Researcher: The target is a bacterial DUF4279 domain-containing protein: MDISGSFIFSIKDKRLNFKNIEDNLHIEPTKLIKKGQMVGKLKNFEAPFDIWSFEISITDYKNFFNDLLNLLELLNPYSQYIKEISLNYENVTIDCYLRTKYGQIGFQMDNKIINKLANLGLSLNYHILSYGEAAD

The starting binder is a nanobody, numbered sequentially along its chain rather than by an antibody scheme: QVQLVESGGGLVQPGGSLRLSCAASGSVSSLQSMGWYRQAPGEQRESVASMRSDGRLFYADSVKGRFTISRDNAKNTVALQMNSLKPEDTAVYYCHALEILSRKLTSYWGQGTQVTVSS

Co-folded model of the target and the binder:
């Protein structure tokens, strides 16, 4: 089954305290963006907010749940801090970007994953791009 | 890729000490962190202590000041010195290693070793 994409844990706000995040969340970010910074492929958009993010890849369906579970395990030690910043910053979430060639896909959010998300106080947002290919 | 083998668990009286050891084998050069989780019956697995490759340490509040994590890179081992043990520390302890390579996370888990703190 051909699914690819990424999971992104991100912290977004008009003004982030990046030093505080670094001191309390012992994860090397994949991306740091400051409000007003030019972004996008052509560097033609001003960033509307500060962003701290950490991204991992999804390479296929077989690894989808394991990749998410591993991300949640990485975040788990910092659950109290993550809950605190979720109250103080505008957006603290995990986003899942999926690409699939099929018109229909199914996947399970099992109880273990749901409990880990709830314990972290995090929403998981899905962004799915389907090319709608027929099976025949 | 990476195998983890724990040892050092057992039965100990309150106030006693144990030292857990975890030997890592296989492709260990890419590990971002190594550490310990524990799980008591009927509870979720929780992080106890970890050491990142950059030297940063984490300890759960419940074990701070009593537990010490250490690592011997030459022997590919991580150890957890557990002092002033309490009945609440009773759990299966799991060695955990995290690899990050080309934005792919991989968790490795040991089989677990039982620690029982009881009179």
């Amino acid at each position: 089954m051909d699914i690819s994409g990424s999971f992104i844990f991100s912290i977004k706000d008009k003004r982030l305290n990046f030093k505080n995040i670094e001191d309390n969340l012992h994860i090397e970010p994949t991306k740091l963006i400051k409000k007003g910074q030019m972004v996008g492929k052509l560097k033609n958009f001003e960033a509307p907010f500060d962003i701290w993010s950490f991204e991992i890849s999804i390479t296929d369906y077989k690894n989808f749940f394991n990749d998410l579970l591993n991300l949640l395990e990485l975040l788990n030690p910092y659950s109290q801090y993550i809950k605190e910043i979720s109250l103080n910053y505008e957006n603290v979430t995990i986003d899942c970007y999926l690409r699939t060639k099929y018109g229909q896909i199914g996947f399970q959010m099992d109880n273990k994953i749901i409990n880990k998300l709830a314990n972290l106080g995090l929403s998981l947002n899905y962004h799915i791009l389907s090319y709608g290919e027929a099976a025949d | 890729q990476v195998q983890l083998v724990e040892s050092g668990g057992g039965l100990v009286q309150p106030g006693g000490s144990l030292r857990l050891s975890c030997a890592a084998s296989g492709s260990v050069s890419s590990l971002q962190s190594m550490g310990w989780y524990r799980q008591a019956p009927g509870e979720q697995r929780e992080s106890v202590a970890s050491m990142r490759s950059d030297g940063r340490l984490f300890y759960a509040d419940s074990v701070k000041g009593r537990f010490t994590i250490s690592r011997d890179n030459a022997k590919n081992t991580v150890a957890l010195q557990m002092n002033s043990l309490k009945p609440e520390d009773t759990a299966v302890y799991y060695c955990h290693a995290l690899e990050i390579l080309s934005r792919k996370l991989t968790s490795y888990w040991g089989q677990g070793t039982q620690v029982t703190v009881s009179s």

What does the site look like?

Modeller: On the target, it takes in a helical stretch from Asp67 to Asn76, loop residues Pro77 and Tyr78, the region around Asn24 and His26, and a strand from Phe54 to Ser57. Every structure and change in binding I describe is computed, not measured. The starting design is our baseline, and it has no reliable pose on the target.

Researcher: Does F58Y, in the binder's CDR2, make a stronger binder, a weaker one, or no change?

Modeller: Essentially no change is predicted. Tyrosine keeps the aromatic ring and adds a hydroxyl, but the pose remains uncertain, and the baseline stays.

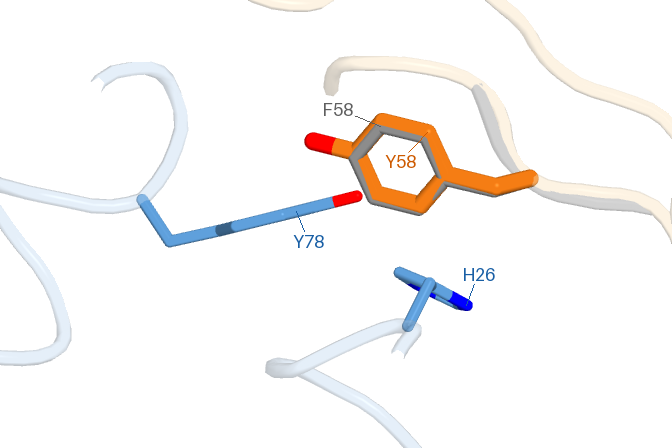
F58Y with target His26 and Tyr78, showing the old side chain in gray, the new one in orange and target residues in blue. These views use one predicted model apiece and draw its polar contacts as dashes; the text goes by what most predictions agree on, which may be fewer bonds.

Researcher: Is R52E/F58Y, both in CDR2, favourable for binding?

Modeller: No, it is predicted to be unfavourable. Neither design has a pose I can trust. Since F58Y alone is neutral, the charge reversal at 52 is the likelier cause.

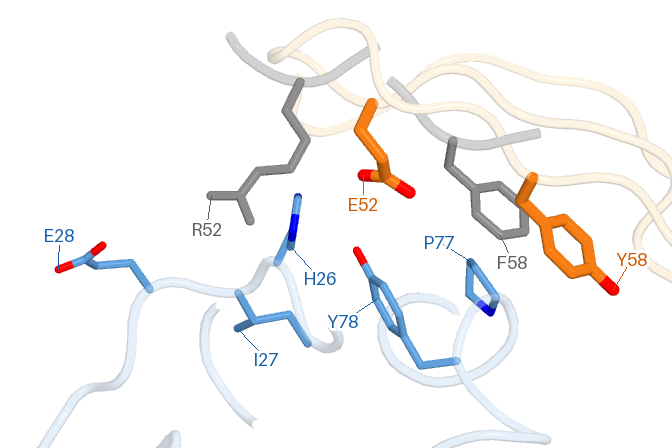
R52E/F58Y with target His26, Ile27, Glu28, Pro77 and Tyr78.

Researcher: Is L57Y/F58K, in the same loop, an upgrade?

Modeller: No, a predicted downgrade. The mutant gains a ring at 57 and swaps the one at 58 for a positive charge. With no dependable contacts, I can't separate the two effects.

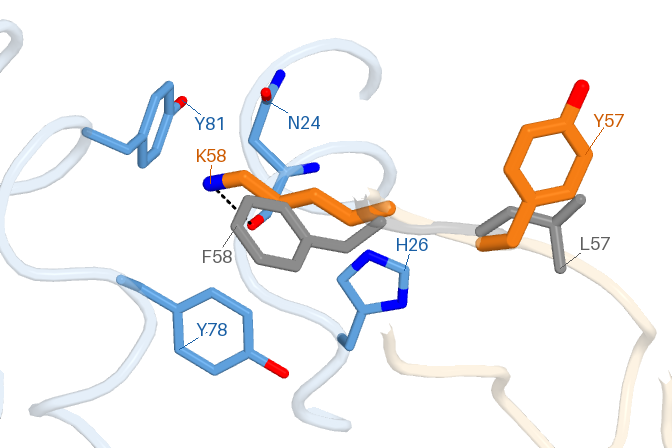
L57Y/F58K with target Asn24, His26, Tyr78 and Tyr81.

Researcher: Would ordering L98I/L105P, in CDR3, give me a better binder?

Modeller: No, I expect a worse one. Isoleucine branches closer to the backbone, and proline restricts the loop and removes a backbone hydrogen-bond donor. Either could matter, but the pose is still unresolved.

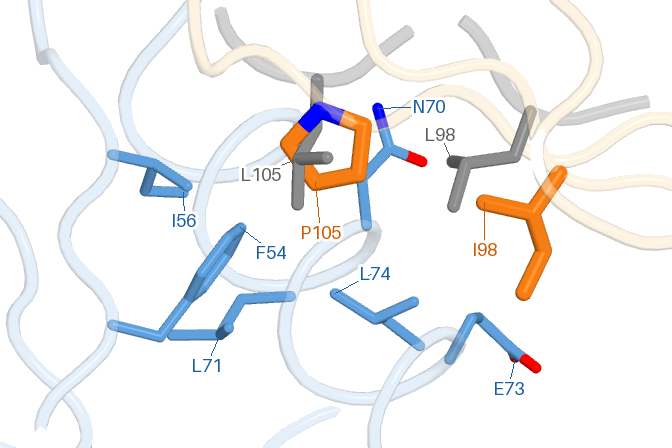
L98I/L105P with target Phe54, Ile56, Asn70, Leu71, Glu73 and Leu74.

Researcher: Stronger, weaker or unchanged with R103N, also in CDR3?

Modeller: Weaker, by the prediction. Asparagine is shorter and uncharged, so the arginine's reach or charge may be useful, though no reliable pose shows a partner for it.

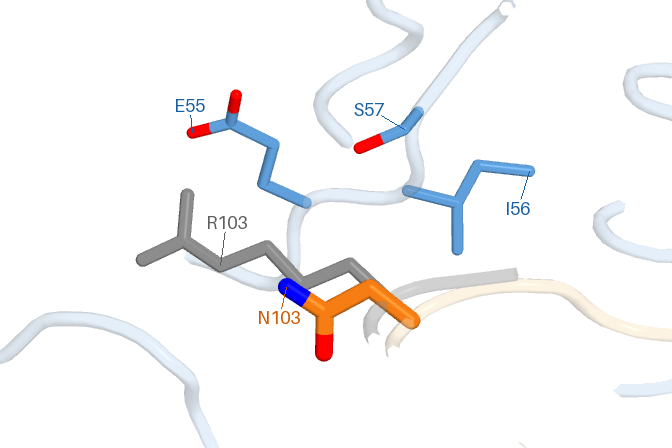
R103N with target Glu55, Ile56 and Ser57.

Researcher: Is the CDR3 pair S102K/R103L a favourable change?

Modeller: No, it is modelled as unfavourable, again without a settled pose. A lysine next door apparently doesn't make up for losing Arg103, though it could also be harmful in itself.

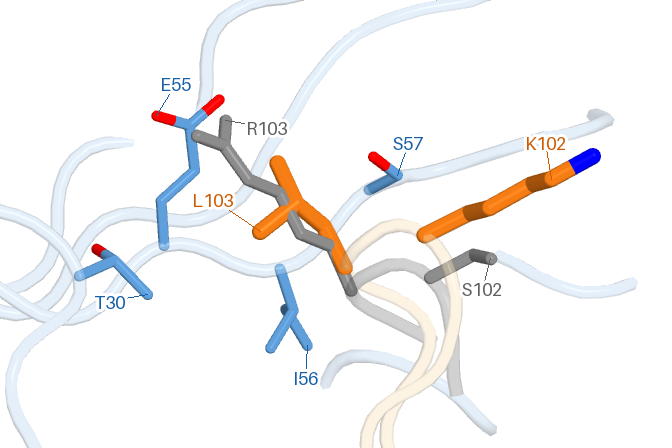
S102K/R103L with target Thr30, Glu55, Ile56 and Ser57.

Researcher: Does F58W/L105N count as an upgrade?

Modeller: No, it computes as a downgrade. It enlarges the CDR2 ring and makes a hydrophobic CDR3 position polar. The placement is too uncertain to blame either, and the starting design remains the baseline.

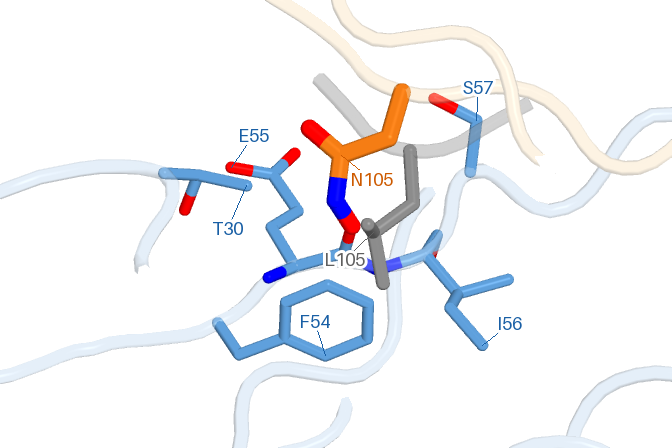
The L105N substitution with target Thr30, Phe54, Glu55, Ile56 and Ser57.

Researcher: Would I get a better binder by ordering R52F/K104R?

Modeller: Yes, a better one is predicted, and a credible pose emerges. In CDR2, Phe52 rests against target Pro77, a suitable nonpolar partner for a ring. In CDR3, Arg104 lies against target Thr59 and hydrogen-bonds to it, perhaps helped by having more donors than lysine. Neither substitution is isolated, so both go into the new baseline without individual credit.

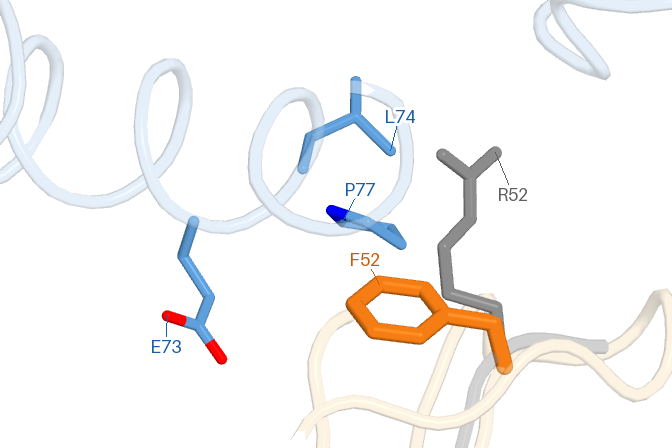
The R52F substitution with target Glu73, Leu74 and Pro77.

Researcher: Where does F58I/S107Y fall: stronger, weaker or no change?

Modeller: Much weaker in the prediction. In the baseline, binder Phe58 touches target Asn76, and Ser107 in CDR3 hydrogen-bonds to target Asn70. The mutant has no convincing pose. Isoleucine lacks the flat ring, and tyrosine holds its hydroxyl much farther out than serine, so either contact could be spoiled.

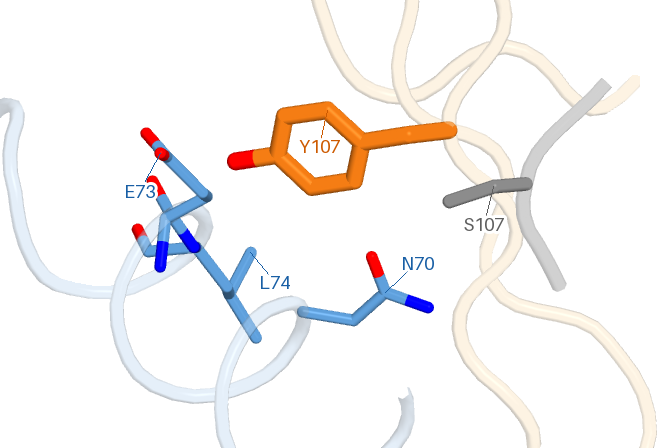
The S107Y substitution with target Asn70, Glu73 and Leu74.

Researcher: Is F52T favourable?

Modeller: Yes, strongly favourable, as modelled. Where the binder's phenylalanine meets only target Pro77, threonine fits against both Pro77 and Tyr78. Binder Phe58 also gains contact with Pro77. I infer that the smaller side chain lets CDR2 settle more closely onto this target loop. Thr52 enters the baseline.

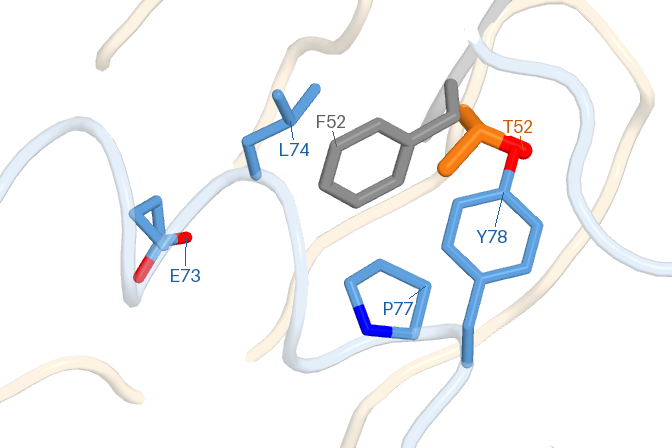
F52T with target Glu73, Leu74, Pro77 and Tyr78.

Researcher: Is T52E/D54Y, both in CDR2, an upgrade on that?

Modeller: No, a large predicted downgrade. Binder Asp54 hydrogen-bonds to target His26 and Tyr78, whereas Tyr54 only leans on His26. Glu52 takes over both hydrogen bonds and keeps the packing against Pro77 and Tyr78. Elsewhere, binder His96 gains contact with target Glu73, but Phe58 leaves target Pro77, and framework Arg45 loses its backbone hydrogen bond to target Lys112.

These exchanges don't readily explain so large a drop. Glutamate at 52 appears in an earlier weaker mutant too, so confining a charge there may be costly.

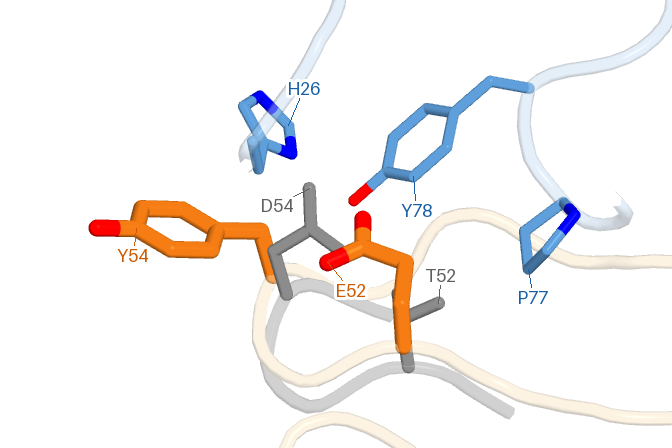
T52E/D54Y with target His26, Pro77 and Tyr78.

Researcher: Would ordering R56F, in CDR2, get me a better binder?

Modeller: Yes, I expect so. Binder Arg56 hydrogen-bonds to the backbone of target Asn24 and lies against Asn24 and Tyr78. Phe56 instead contacts His26 and Tyr78, two rings that plausibly suit an aromatic neighbour. Binder Leu105 also reaches target Phe54. The gain comes despite Thr52 losing its packing and Arg45 its bond to target Lys112. This becomes the baseline.

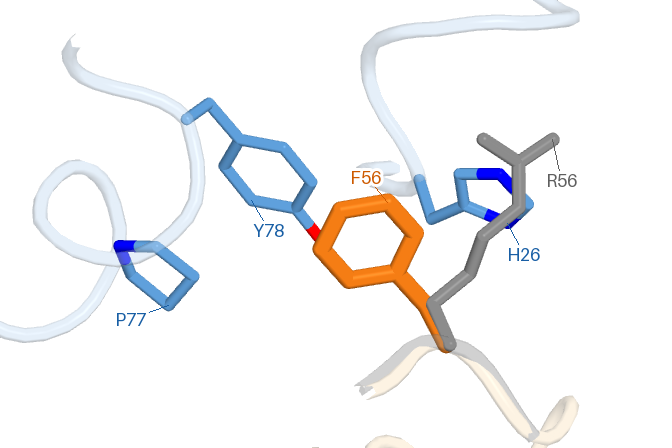
R56F with target His26, Pro77 and Tyr78.

Researcher: Is L105R stronger, weaker or the same?

Modeller: Far weaker, the prediction says. Binder Leu105 nestles among target Phe54, Ile56, Asn70, Leu71 and Leu74, with a backbone hydrogen bond to Asn70. With arginine there is no longer a trustworthy pose. This largely hydrophobic patch between helix and strand probably accommodates a long, charged side chain poorly.

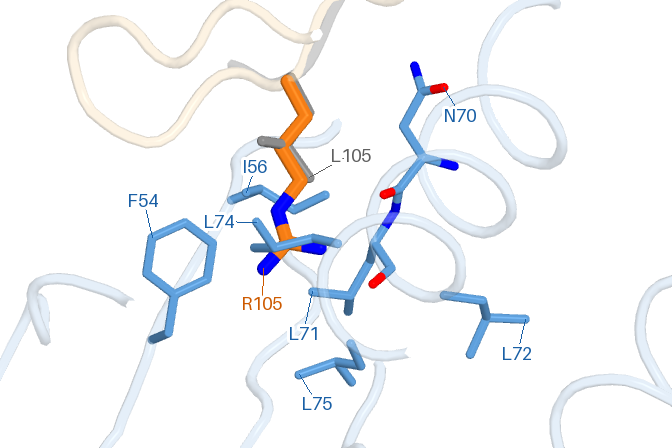
L105R with target Phe54, Ile56, Asn70, Leu71, Leu72, Leu74 and Leu75.

Researcher: Would F58Q/L105Y be favourable?

Modeller: No, it is computed to be very unfavourable, and the pose becomes unreliable. Glutamine removes the ring that meets target Pro77, while tyrosine puts a bulkier, polar-tipped group in the patch that holds Leu105. Either may contribute, although proline, asparagine, arginine and tyrosine at 105 all appear in weaker mutants, suggesting that leucine's shape and hydrophobicity both matter.

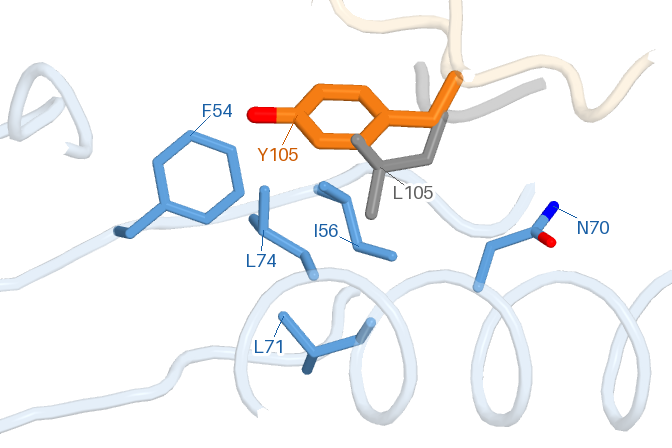
The L105Y substitution with target Phe54, Ile56, Asn70, Leu71 and Leu74.

Researcher: Is D54E/S107H an upgrade?

Modeller: No, a steep downgrade is predicted. In the baseline, binder Asp54 hydrogen-bonds to target His26, and Ser107 to target Asn70. The mutant can't be placed with confidence. Both replacements can form hydrogen bonds but are longer, so spacing may be the problem. I can't say which matters more.

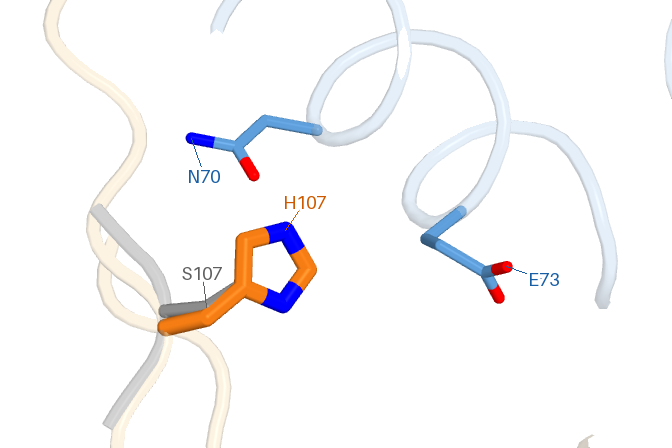
The S107H substitution with target Asn70 and Glu73.

Researcher: If I order S53K/F58Y, both in CDR2, do I get a better binder?

Modeller: Yes, a better one according to the prediction. Position 53 has no persistent target contact as either serine or lysine. Tyr58 keeps the phenylalanine's contact with target Pro77 and adds Asn76. Binder Thr52 regains target Pro77 and Tyr78, and Phe56 adds target Asn24, while Leu105 loses target Phe54.

CDR2 seems to seat more fully. But F58Y alone is neutral in the starting design, so I can't tell whether the gain comes from the lysine, the tyrosine in its new surroundings, or both. Both are kept.

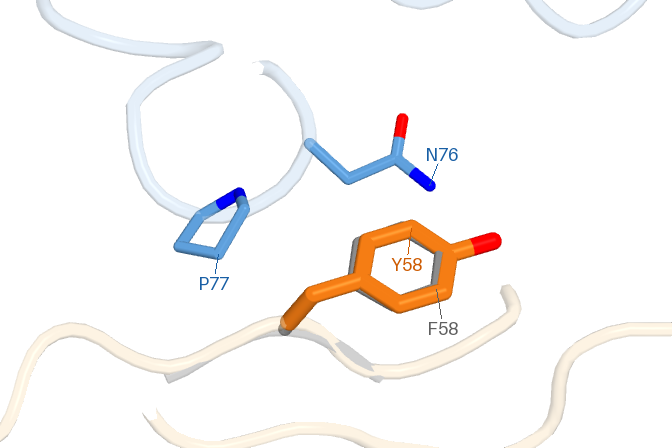
The F58Y substitution with target Asn76 and Pro77.

Researcher: Which design is best overall?

Modeller: That one, carrying R52T/S53K/R56F/F58Y/K104R. It is predicted to bind far better than the start, with a confidently modelled interface. Its sequence is: QVQLVESGGGLVQPGGSLRLSCAASGSVSSLQSMGWYRQAPGEQRESVASMTKDGFLYYADSVKGRFTISRDNAKNTVALQMNSLKPEDTAVYYCHALEILSRRLTSYWGQGTQVTVSS

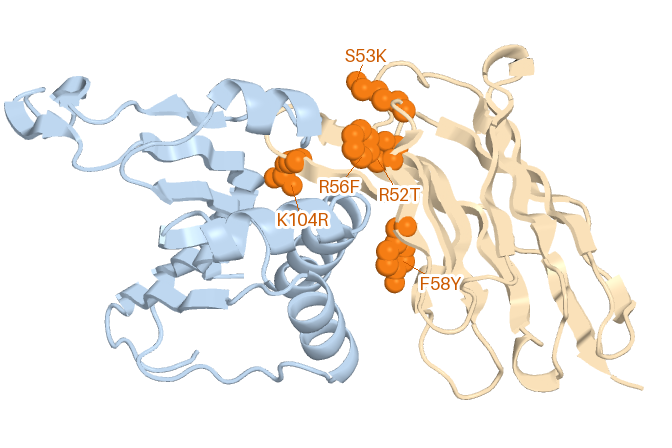
The whole final complex, with the target in pale blue, the binder in pale orange and side chains that differ from the start as orange spheres.

Researcher: So what does this target want from a binder?

Modeller: The predictions favour a hydrophobic CDR3 core with polar contacts around it. Leucine at 105 covers target Ile56, Leu71 and Leu74, with binder Leu98 and Ile100 also against Leu74. Arg103 forms a salt bridge with target Glu55 and a backbone hydrogen bond with Ser57, which may explain why replacing it fares poorly. Arg104 bonds to target Thr59, and the small Ser107 to Asn70.

In CDR2 they favour compact threonine at 52 beside target Pro77 and Tyr78, aspartate at 54 for His26, and aromatic rings at 56, against His26 and Tyr78, and at 58, against Asn76 and Pro77. Framework Tyr37 and Ser47 hydrogen-bond to target Glu73, and Gln32 in CDR1 to the His26 backbone, though no mutant tests those.

The clearest things to avoid are arginine at 105, asparagine at 103, and phenylalanine in place of threonine at 52. With less certainty, because the substitutions come in pairs, the predictions also disfavour other replacements of Leu105, glutamate at 52, larger side chains at 54 or 107, and losing the ring at 58.